# Minibinder mutations against MoaC

The target was cyclic pyranopterin monophosphate synthase MoaC from a Chloroflexota bacterium.

Target sequence: MSEEQSINMSDISNKESSNRYASAMCEVVVNQEIIDKINNHSLPKGDIIAAAKLAGILAVKKTHEMIPLCHAIPVSNADVSILLPNIQEDKLVIKIISVVESFYKTGVEMEALAAVSIAGLTIYDMTKSISHSVELKNIRLLEKRGGKSGDYKAKN

Starting binder sequence: MTKDEIVEFVADILEDNDFELTYSEDDDNDTEMYFVDEDDPDYSVTAYVYKNDGDDRLKINVHLRYPQ

Backbone model:
């Protein structure tokens, strides 16, 4: 007699909280006037680095509210880095990098991606009075660690 | 923006998003602030406004945390 009890389903469902790590990126293509105003602290809405970092951190917490099939994850740590281009670079690109960590049953790839996406949109919002040609590009996962599907690292 | 202006800017954003300042510490070059989520106080944000040696620009780090 075969018992298809929920015991097997419960055993599987209880197995695997583990340390989870994800990092993602976004590139924001800007022009020299925008970079000059950032460096001179003359953007009308305030400090773009602070606003973008905060927007990304808040997006991590709210990812499950924005992406309907994502579960709420208790994120143990999240950080957003904003890298401005040097004055002599041919391409004027602001680089956004997120790092998100948790101990949980599923990964934090979506939280990392949401962080850089919303930080990028915040940069767009704060610079749109200067130019509507700002573009968000190259939104992608850089690295993930943990979970049954194994590790991933982008080749760049 | 001065350090105090950046500190106020950061606090205003977090408070508008349902975080409450619970502690701050202010040194010559640095300000550190701790906020908790009003609806789930286990969630916290640490915001740190500072200068590195040899750099005249103010910098900010923010970290969202939840105890595991």
């Amino acid at each position: 007699m075969s018992e298809e009890q929920s015991i097997n389903m419960s055993d599987i469902s209880n197995k695997e909280s583990s340390n989870r790590y994800a990092s993602a990126m976004c590139e924001v293509v800007v022009n020299q006037e925008i970079i000059d105003k950032i460096n001179n602290h003359s953007l009308p809405k305030g400090d773009i680095i602070a606003a973008a970092k905060l927007a990304g951190i808040l997006a991590v917490k709210k990812t499950h509210e924005m992406i309907p099939l994502c579960h709420a994850i208790p994120v143990s740590n999240a950080d957003v880095s904003i890298l401005l281009p040097n004055i002599q670079e041919d391409k004027l690109v602001i680089k956004i990098i997120s790092v998100v960590e948790s101990f949980y049953k599923t990964g934090v790839e979506m939280e990392a991606l949401a962080a850089v996406s919303i930080a990028g949109l915040t940069i767009y919002d704060m610079t749109k009075s200067i130019s509507h040609s700002v573009e968000l590009k190259n939104i992608r996962l850089l690295e993930k660690r943990g979970g049954k599907s194994g590790d991933y690292k982008a080749k760049n | 923006m001065t350090k105090d202006e950046i500190v106020e800017f950061v606090a205003d954003i977090l408070e508008d998003n349902d975080f409450e300042l619970t502690y701050s510490e202010d040194d010559d070059n640095d300000t550190e602030m701790y906020f908790v989520d009003e609806d789930d106080p286990d969630y916290s944000v640490t915001a740190y406004v500072y200068k590195n040696d040899g750099d005249d620009r103010l910098k900010i780090n923010v970290h969202l945390r939840y105890p595991q």

All structures and binding outcomes here were predicted from modeled target–binder complexes, not measured.

## F9->Y, D37->M and L64->H

In the starting binder, F9 on helix 1 lay against target G46, D47, A50 and A51, and D37 on strand 2 formed a salt bridge with target K61. Binder L64, on strand 4, touched target I57, V60 and K61 and paired its backbone with A78.

By the model, this candidate was less likely to bind than the starting design, which remained the current lead. The binder shifted, and Y9 added a hydrogen bond to the backbone of target K45. M37 reached K61 without the salt bridge, while H64 only grazed target P74 and V75. Losing a charge pair and a hydrophobic anchor probably outweighed the new bond.

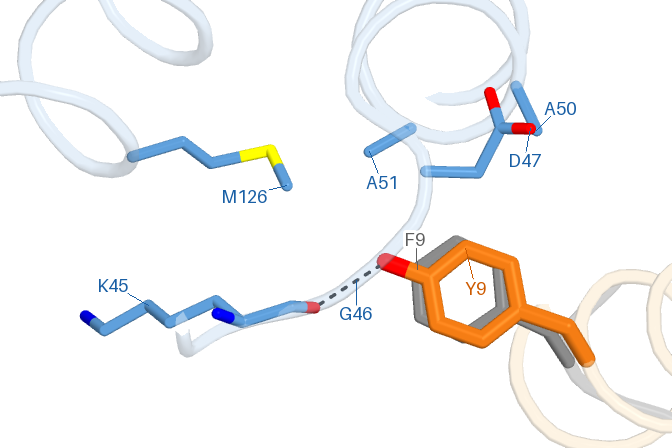
F9->Y near target K45, G46, D47, A50 and A51, with the old side chain gray, the new one orange and target residues blue. Here and below, any dashes link polar atoms that lie close in one sampled model; the discussion ignores those that don't recur across predictions.

## I60->D and V62->R

Both positions lie on binder strand 4. I60 touched target A50 and K53, with a backbone hydrogen bond to the latter, and V62 rested against K53, L54 and I57.

The model rated the pair less likely to bind, and it was dropped. D60 had only faint contact with target D79, and R62 with I57, A78 and D79. Charged groups probably suited this largely nonpolar helix face poorly, since burying them costs their hydration.

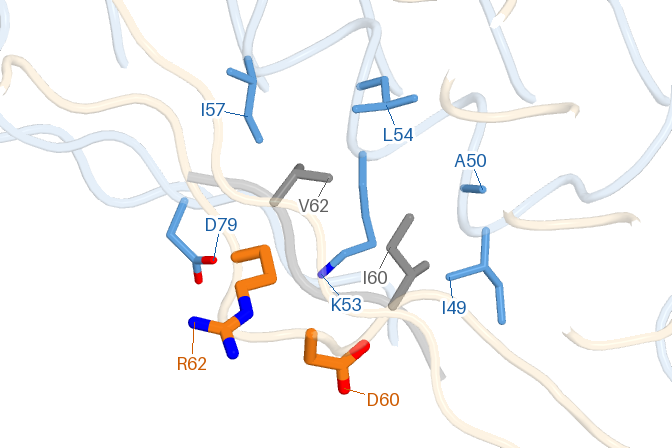
I60->D and V62->R beside target A50, K53, L54, I57 and D79.

## F9->L and L14->M

These mutations altered binder helix 1, where F9 covered target G46, D47, A50 and A51, and L14 met target L54.

Binding became less likely in the model, so the current lead stood. L9 retained only D47, and M14 just brushed target L54 and L58. Both replacements were hydrophobic, which suggests that fit mattered as well as polarity.

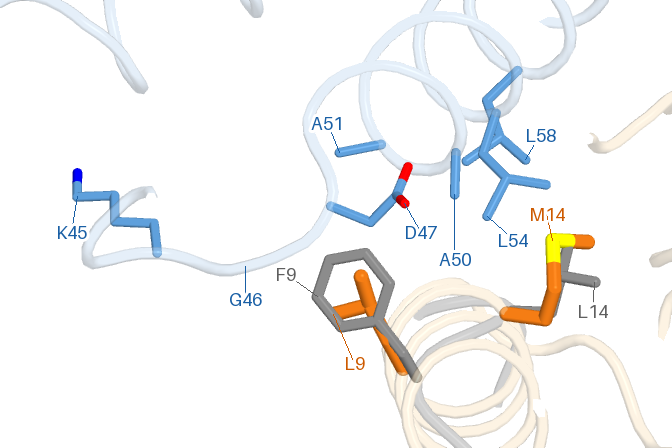
F9->L and L14->M with target G46, D47, A50, A51, L54 and L58.

## I13->A and V45->I

Binder I13, on helix 1, leaned on target L54. Binder V45, on strand 3, scarcely reached target I57.

This candidate was set aside as less likely to bind, by the model. The larger I45 did settle against I57, but A13 nearly lost L54, and binder F9 came away from target G46 and D47. Shortening residue 13 may have loosened the helix more than the longer residue 45 could offset.

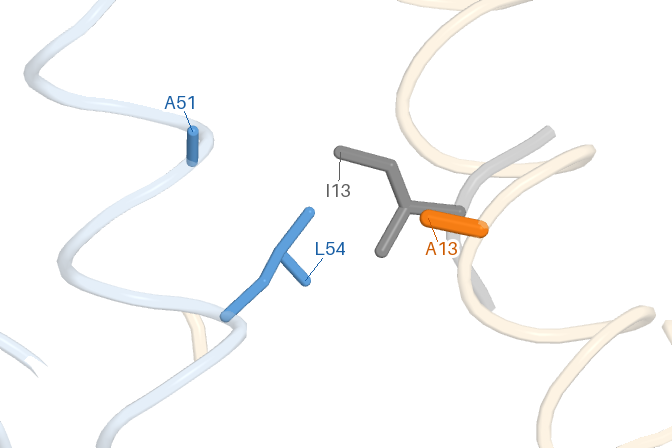
I13->A near target A51 and L54.

## F9->A and R65->Y

Binder F9 spanned the target surface from G46 to A51, whereas R65 on strand 4 only skimmed target V75, S76 and N77.

The model judged the candidate far less likely to bind, and neither mutation was kept. No reliable complex emerged, so the new contacts were unknown. Alanine would leave the ring's space empty, but R65->Y could also have been responsible.

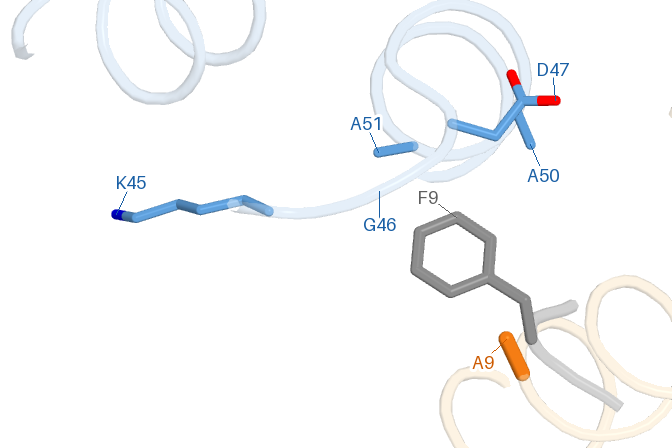
F9->A with target K45, G46, D47, A50 and A51.

## V62->W and Y66->L

On binder strand 4, V62 sat against target K53, L54 and I57. Y66 touched target P74 and formed a backbone hydrogen bond with V75.

Modeled binding was far less likely, and the current lead was unchanged. The candidate could not be placed on the target with confidence. Tryptophan may have been too bulky for valine's space, although its effect was inseparable from that of removing the ring at 66.

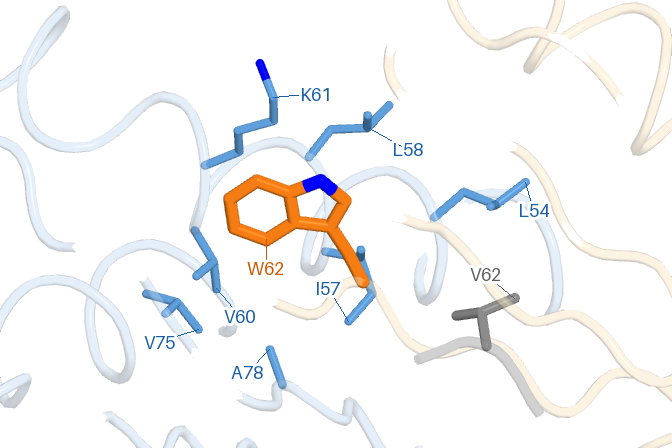
V62->W overlaid on the earlier design's complex, among target L54, I57, L58, V60 and K61.

## F9->Q, D56->P and V62->A

Binder F9 touched target G46, D47, A50 and A51, and V62 touched K53, L54 and I57. D56, in a binder loop, had no lasting target contact.

Together these mutations left the binder far less likely to bind, by the model, and were discarded. There was no dependable complex to inspect. Alanine may have underfilled position 62, or proline may have strained the loop, and the role of Q9 could not be separated out.

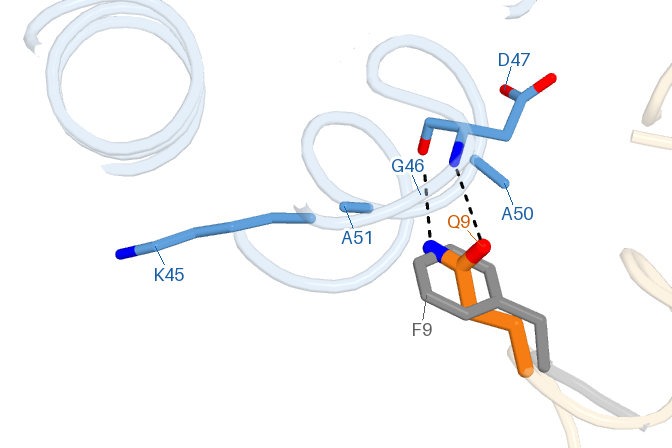
F9->Q beside target K45, G46, D47, A50 and A51.

## Y43->W and Y66->H

Binder Y43, on strand 3, lay along target K61 and hydrogen-bonded to the backbone of I73 and V75. Binder Y66 touched target P74 and paired with the V75 backbone.

The model found this candidate more likely to bind, and it became the current lead with both mutations. W43 gave up tyrosine's hydrogen bonds but lay against both K61 and V75. H66 lost P74 while keeping the backbone bond, and binder H63 gained a hydrogen bond to target N77. The broader indole may have covered nonpolar surface better, though neither mutation was tested alone.

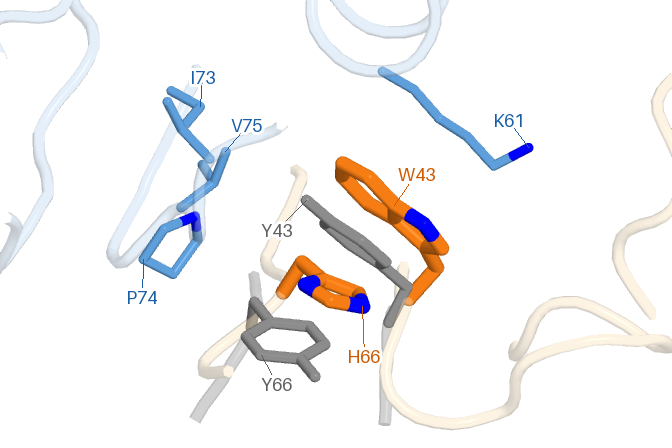
Y43->W and Y66->H with target K61, I73, P74 and V75.

## F9->M, L14->H and H66->N

In the current lead, binder F9 still covered target G46, D47, A50 and A51. L14 met target L54, and H66 held the backbone bond to V75.

A much lower modeled likelihood of binding ruled this candidate out. Its position on the target was uncertain, so contacts offered no explanation. One possibility was that polar histidine made a poor neighbor for L54.

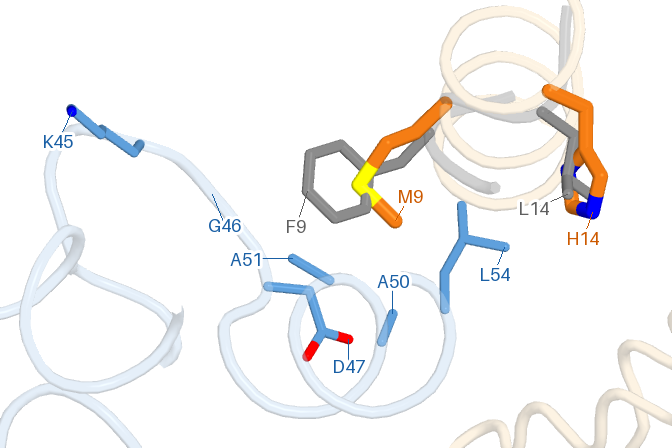
F9->M and L14->H near target G46, D47, A50, A51 and L54.

## I13->E, L14->K and L64->M

Binder I13 and L14 both touched target L54. Binder L64 nestled among target I57, V60, K61 and A78, and bonded to the A78 backbone.

By the model, the result was far less likely to bind, and the current lead stayed. No trustworthy arrangement of the two chains was found. Placing charges around hydrophobic L54 was a plausible cause, with the methionine's share unknown.

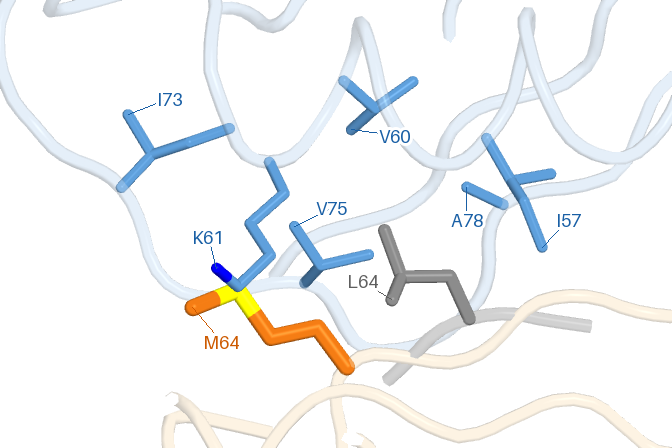
L64->M overlaid on the earlier design's complex, with target I57, V60, K61, V75 and A78.

## L58->P, V62->P and H66->Y

Binder L58 sat in a loop without persistent target contact. V62 touched target K53, L54 and I57, and H66 paired with the V75 backbone.

This candidate was more likely to bind, by the model, and all three mutations passed into the current lead. P62 preserved valine's contacts, the restored Y66 regained target P74, and P58 still had no stable partner. Neighboring binder R57 now touched target H41 and hydrogen-bonded to the I38 backbone. The prolines may have stiffened the loop and strand in a useful shape, but no single mutation could be credited.

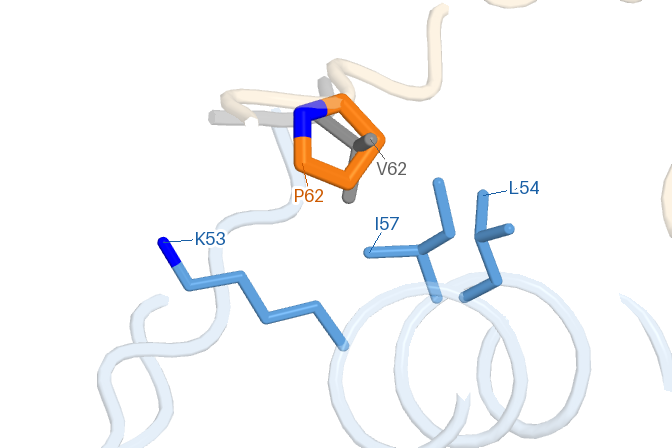
V62->P against target K53, L54 and I57.

## H63->N and Q68->N

Binder H63, on strand 4, hydrogen-bonded to target N77. The terminal Q68 touched target S76 and F103 and bonded to the backbone of P74 and F103.

The model saw this candidate as about equally likely to bind, so the current lead was retained. N63 kept the N77 bond and added one to the A78 backbone, while the shorter N68 hardly reached S76 and F103. The changes may have canceled, or both may have mattered little.

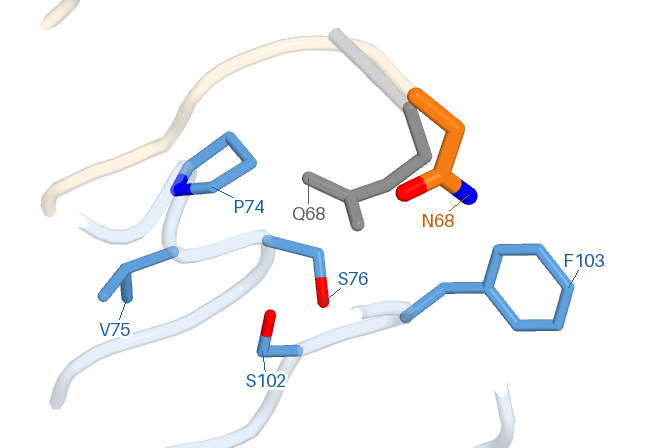
Q68->N near target P74, S76 and F103.

## N17->W, F19->M and R57->T

Binder N17, on helix 1, touched target L58 and hydrogen-bonded to K62, and F19 on strand 1 lay against target L58 and K61. Binder R57 formed a salt bridge with target D47 alongside its I38 and H41 contacts.

The candidate came out far less likely to bind in the model and was not kept. W17 touched L58 and K62 without the hydrogen bond, M19 only grazed K61, and T57 only grazed H41. Threonine lacks arginine's reach and charge, and that loss probably compounded the removal of the F19 ring.

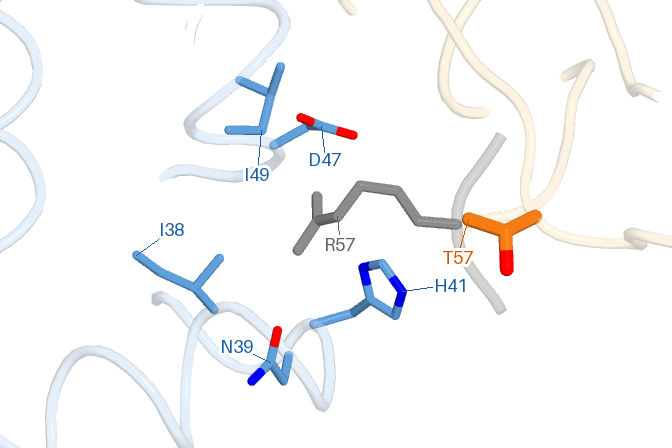
R57->T with target I38, H41 and D47.

## F9->Q and N61->K

Binder F9 rested on target G46, D47, A50 and A51, while N61 on strand 4 made only glancing contact with target K53.

By the model, binding was about as likely as before, and the current lead stayed in place. Q9 touched target D47 and hydrogen-bonded to its backbone, binder I6 also reached D47, and the new lysine found no regular partner. These contacts may have made up for the missing ring.

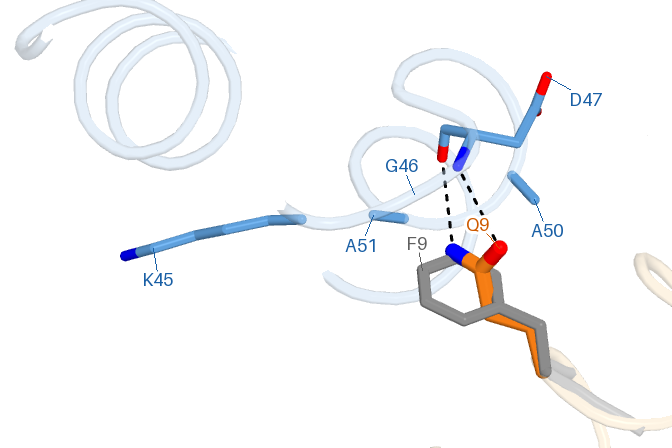
F9->Q near target G46, D47, A50 and A51.

## F9->Q and P67->N

Binder F9 again started against target G46, D47, A50 and A51. P67, in the binder's tail, had no sustained target contact.

The model rated this candidate more likely to bind, and it became the current lead with both mutations. Q9 touched target G46 and D47 and bonded to the D47 backbone, with binder I6 joining in at D47. N67 had no stable contact, and Q68 lost its hydrogen bonds. Glutamine's amide plausibly suited the exposed loop backbone, but since it brought no gain alongside N61->K, the contacts did not fully explain the improvement.

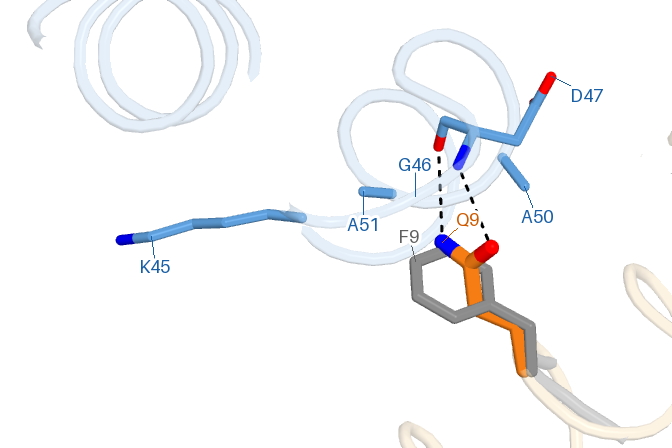
F9->Q with target K45, G46, D47, A50 and A51.

## I13->P, I60->L and L64->I

Binder I13 touched target A51 and L54, and I60 touched I49 and A50, with a backbone bond to K53. L64 fitted among target I57, V60, K61 and A78.

This candidate was far less likely to bind, by the model, and was discarded. The backbone bonds to the target survived, but P13 lost A51, L60 lost I49, and I64 lost the close fit to V60 and A78. Proline may have distorted helix 1, while the altered branching at 60 and 64 probably fitted less snugly.

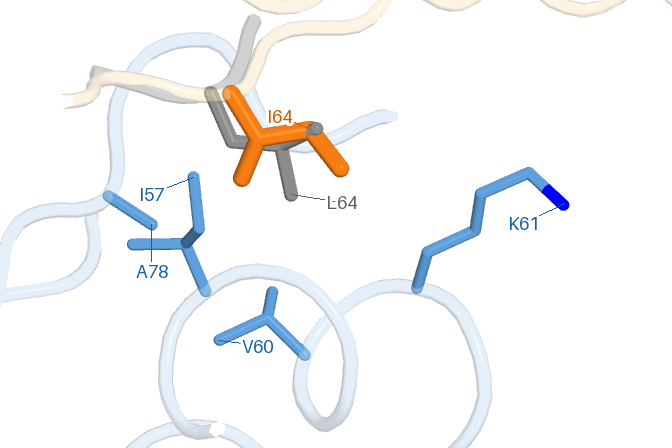
L64->I among target I57, V60, K61 and A78.

## The final design

The best design came from the F9->Q and P67->N candidate and also carried Y43->W, L58->P and V62->P. By the model, it was far more likely to bind than the starting binder, and its interface was predicted with confidence.

Final binder sequence: MTKDEIVEQVADILEDNDFELTYSEDDDNDTEMYFVDEDDPDWSVTAYVYKNDGDDRPKINPHLRYNQ

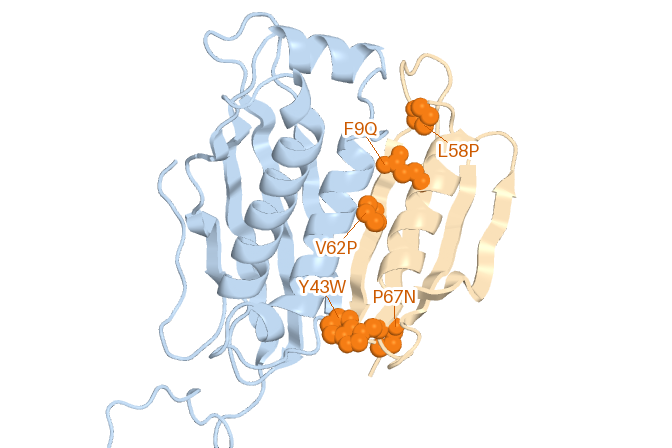
The final complex, with the target pale blue, the binder pale orange and side chains that differ from the start as orange spheres.

## What the predictions favored against MoaC

The predictions favored close hydrophobic cover of the target helix from A50 to K61. Binder V10, I13 and L14 surrounded target L54, I60 met I49 and A50, and L64 fitted against I57 and V60. Position 62 suited a compact nonpolar residue, valine or proline. Aromatics at binder 19 and 43 flanked target K61, with tryptophan at 43 also reaching V75.

Around this core, the favored design paired the backbone of binder 64 and 66 with target A78 and V75, and set Y66 against P74. It matched binder D37 with target K61 and binder R57 with target D47, and placed glutamine at 9 by the D47 backbone. The hydrogen bonds of Q68 appeared dispensable.

Mutations always came in groups, so the cautions are inferences. The predictions argued against charges at binder 13, 14, 60 and 62, tryptophan or alanine at 62, proline within helix 1, and giving up either salt bridge. Even conservative swaps at 14, 60 and 64 appeared only in candidates predicted to be less likely to bind.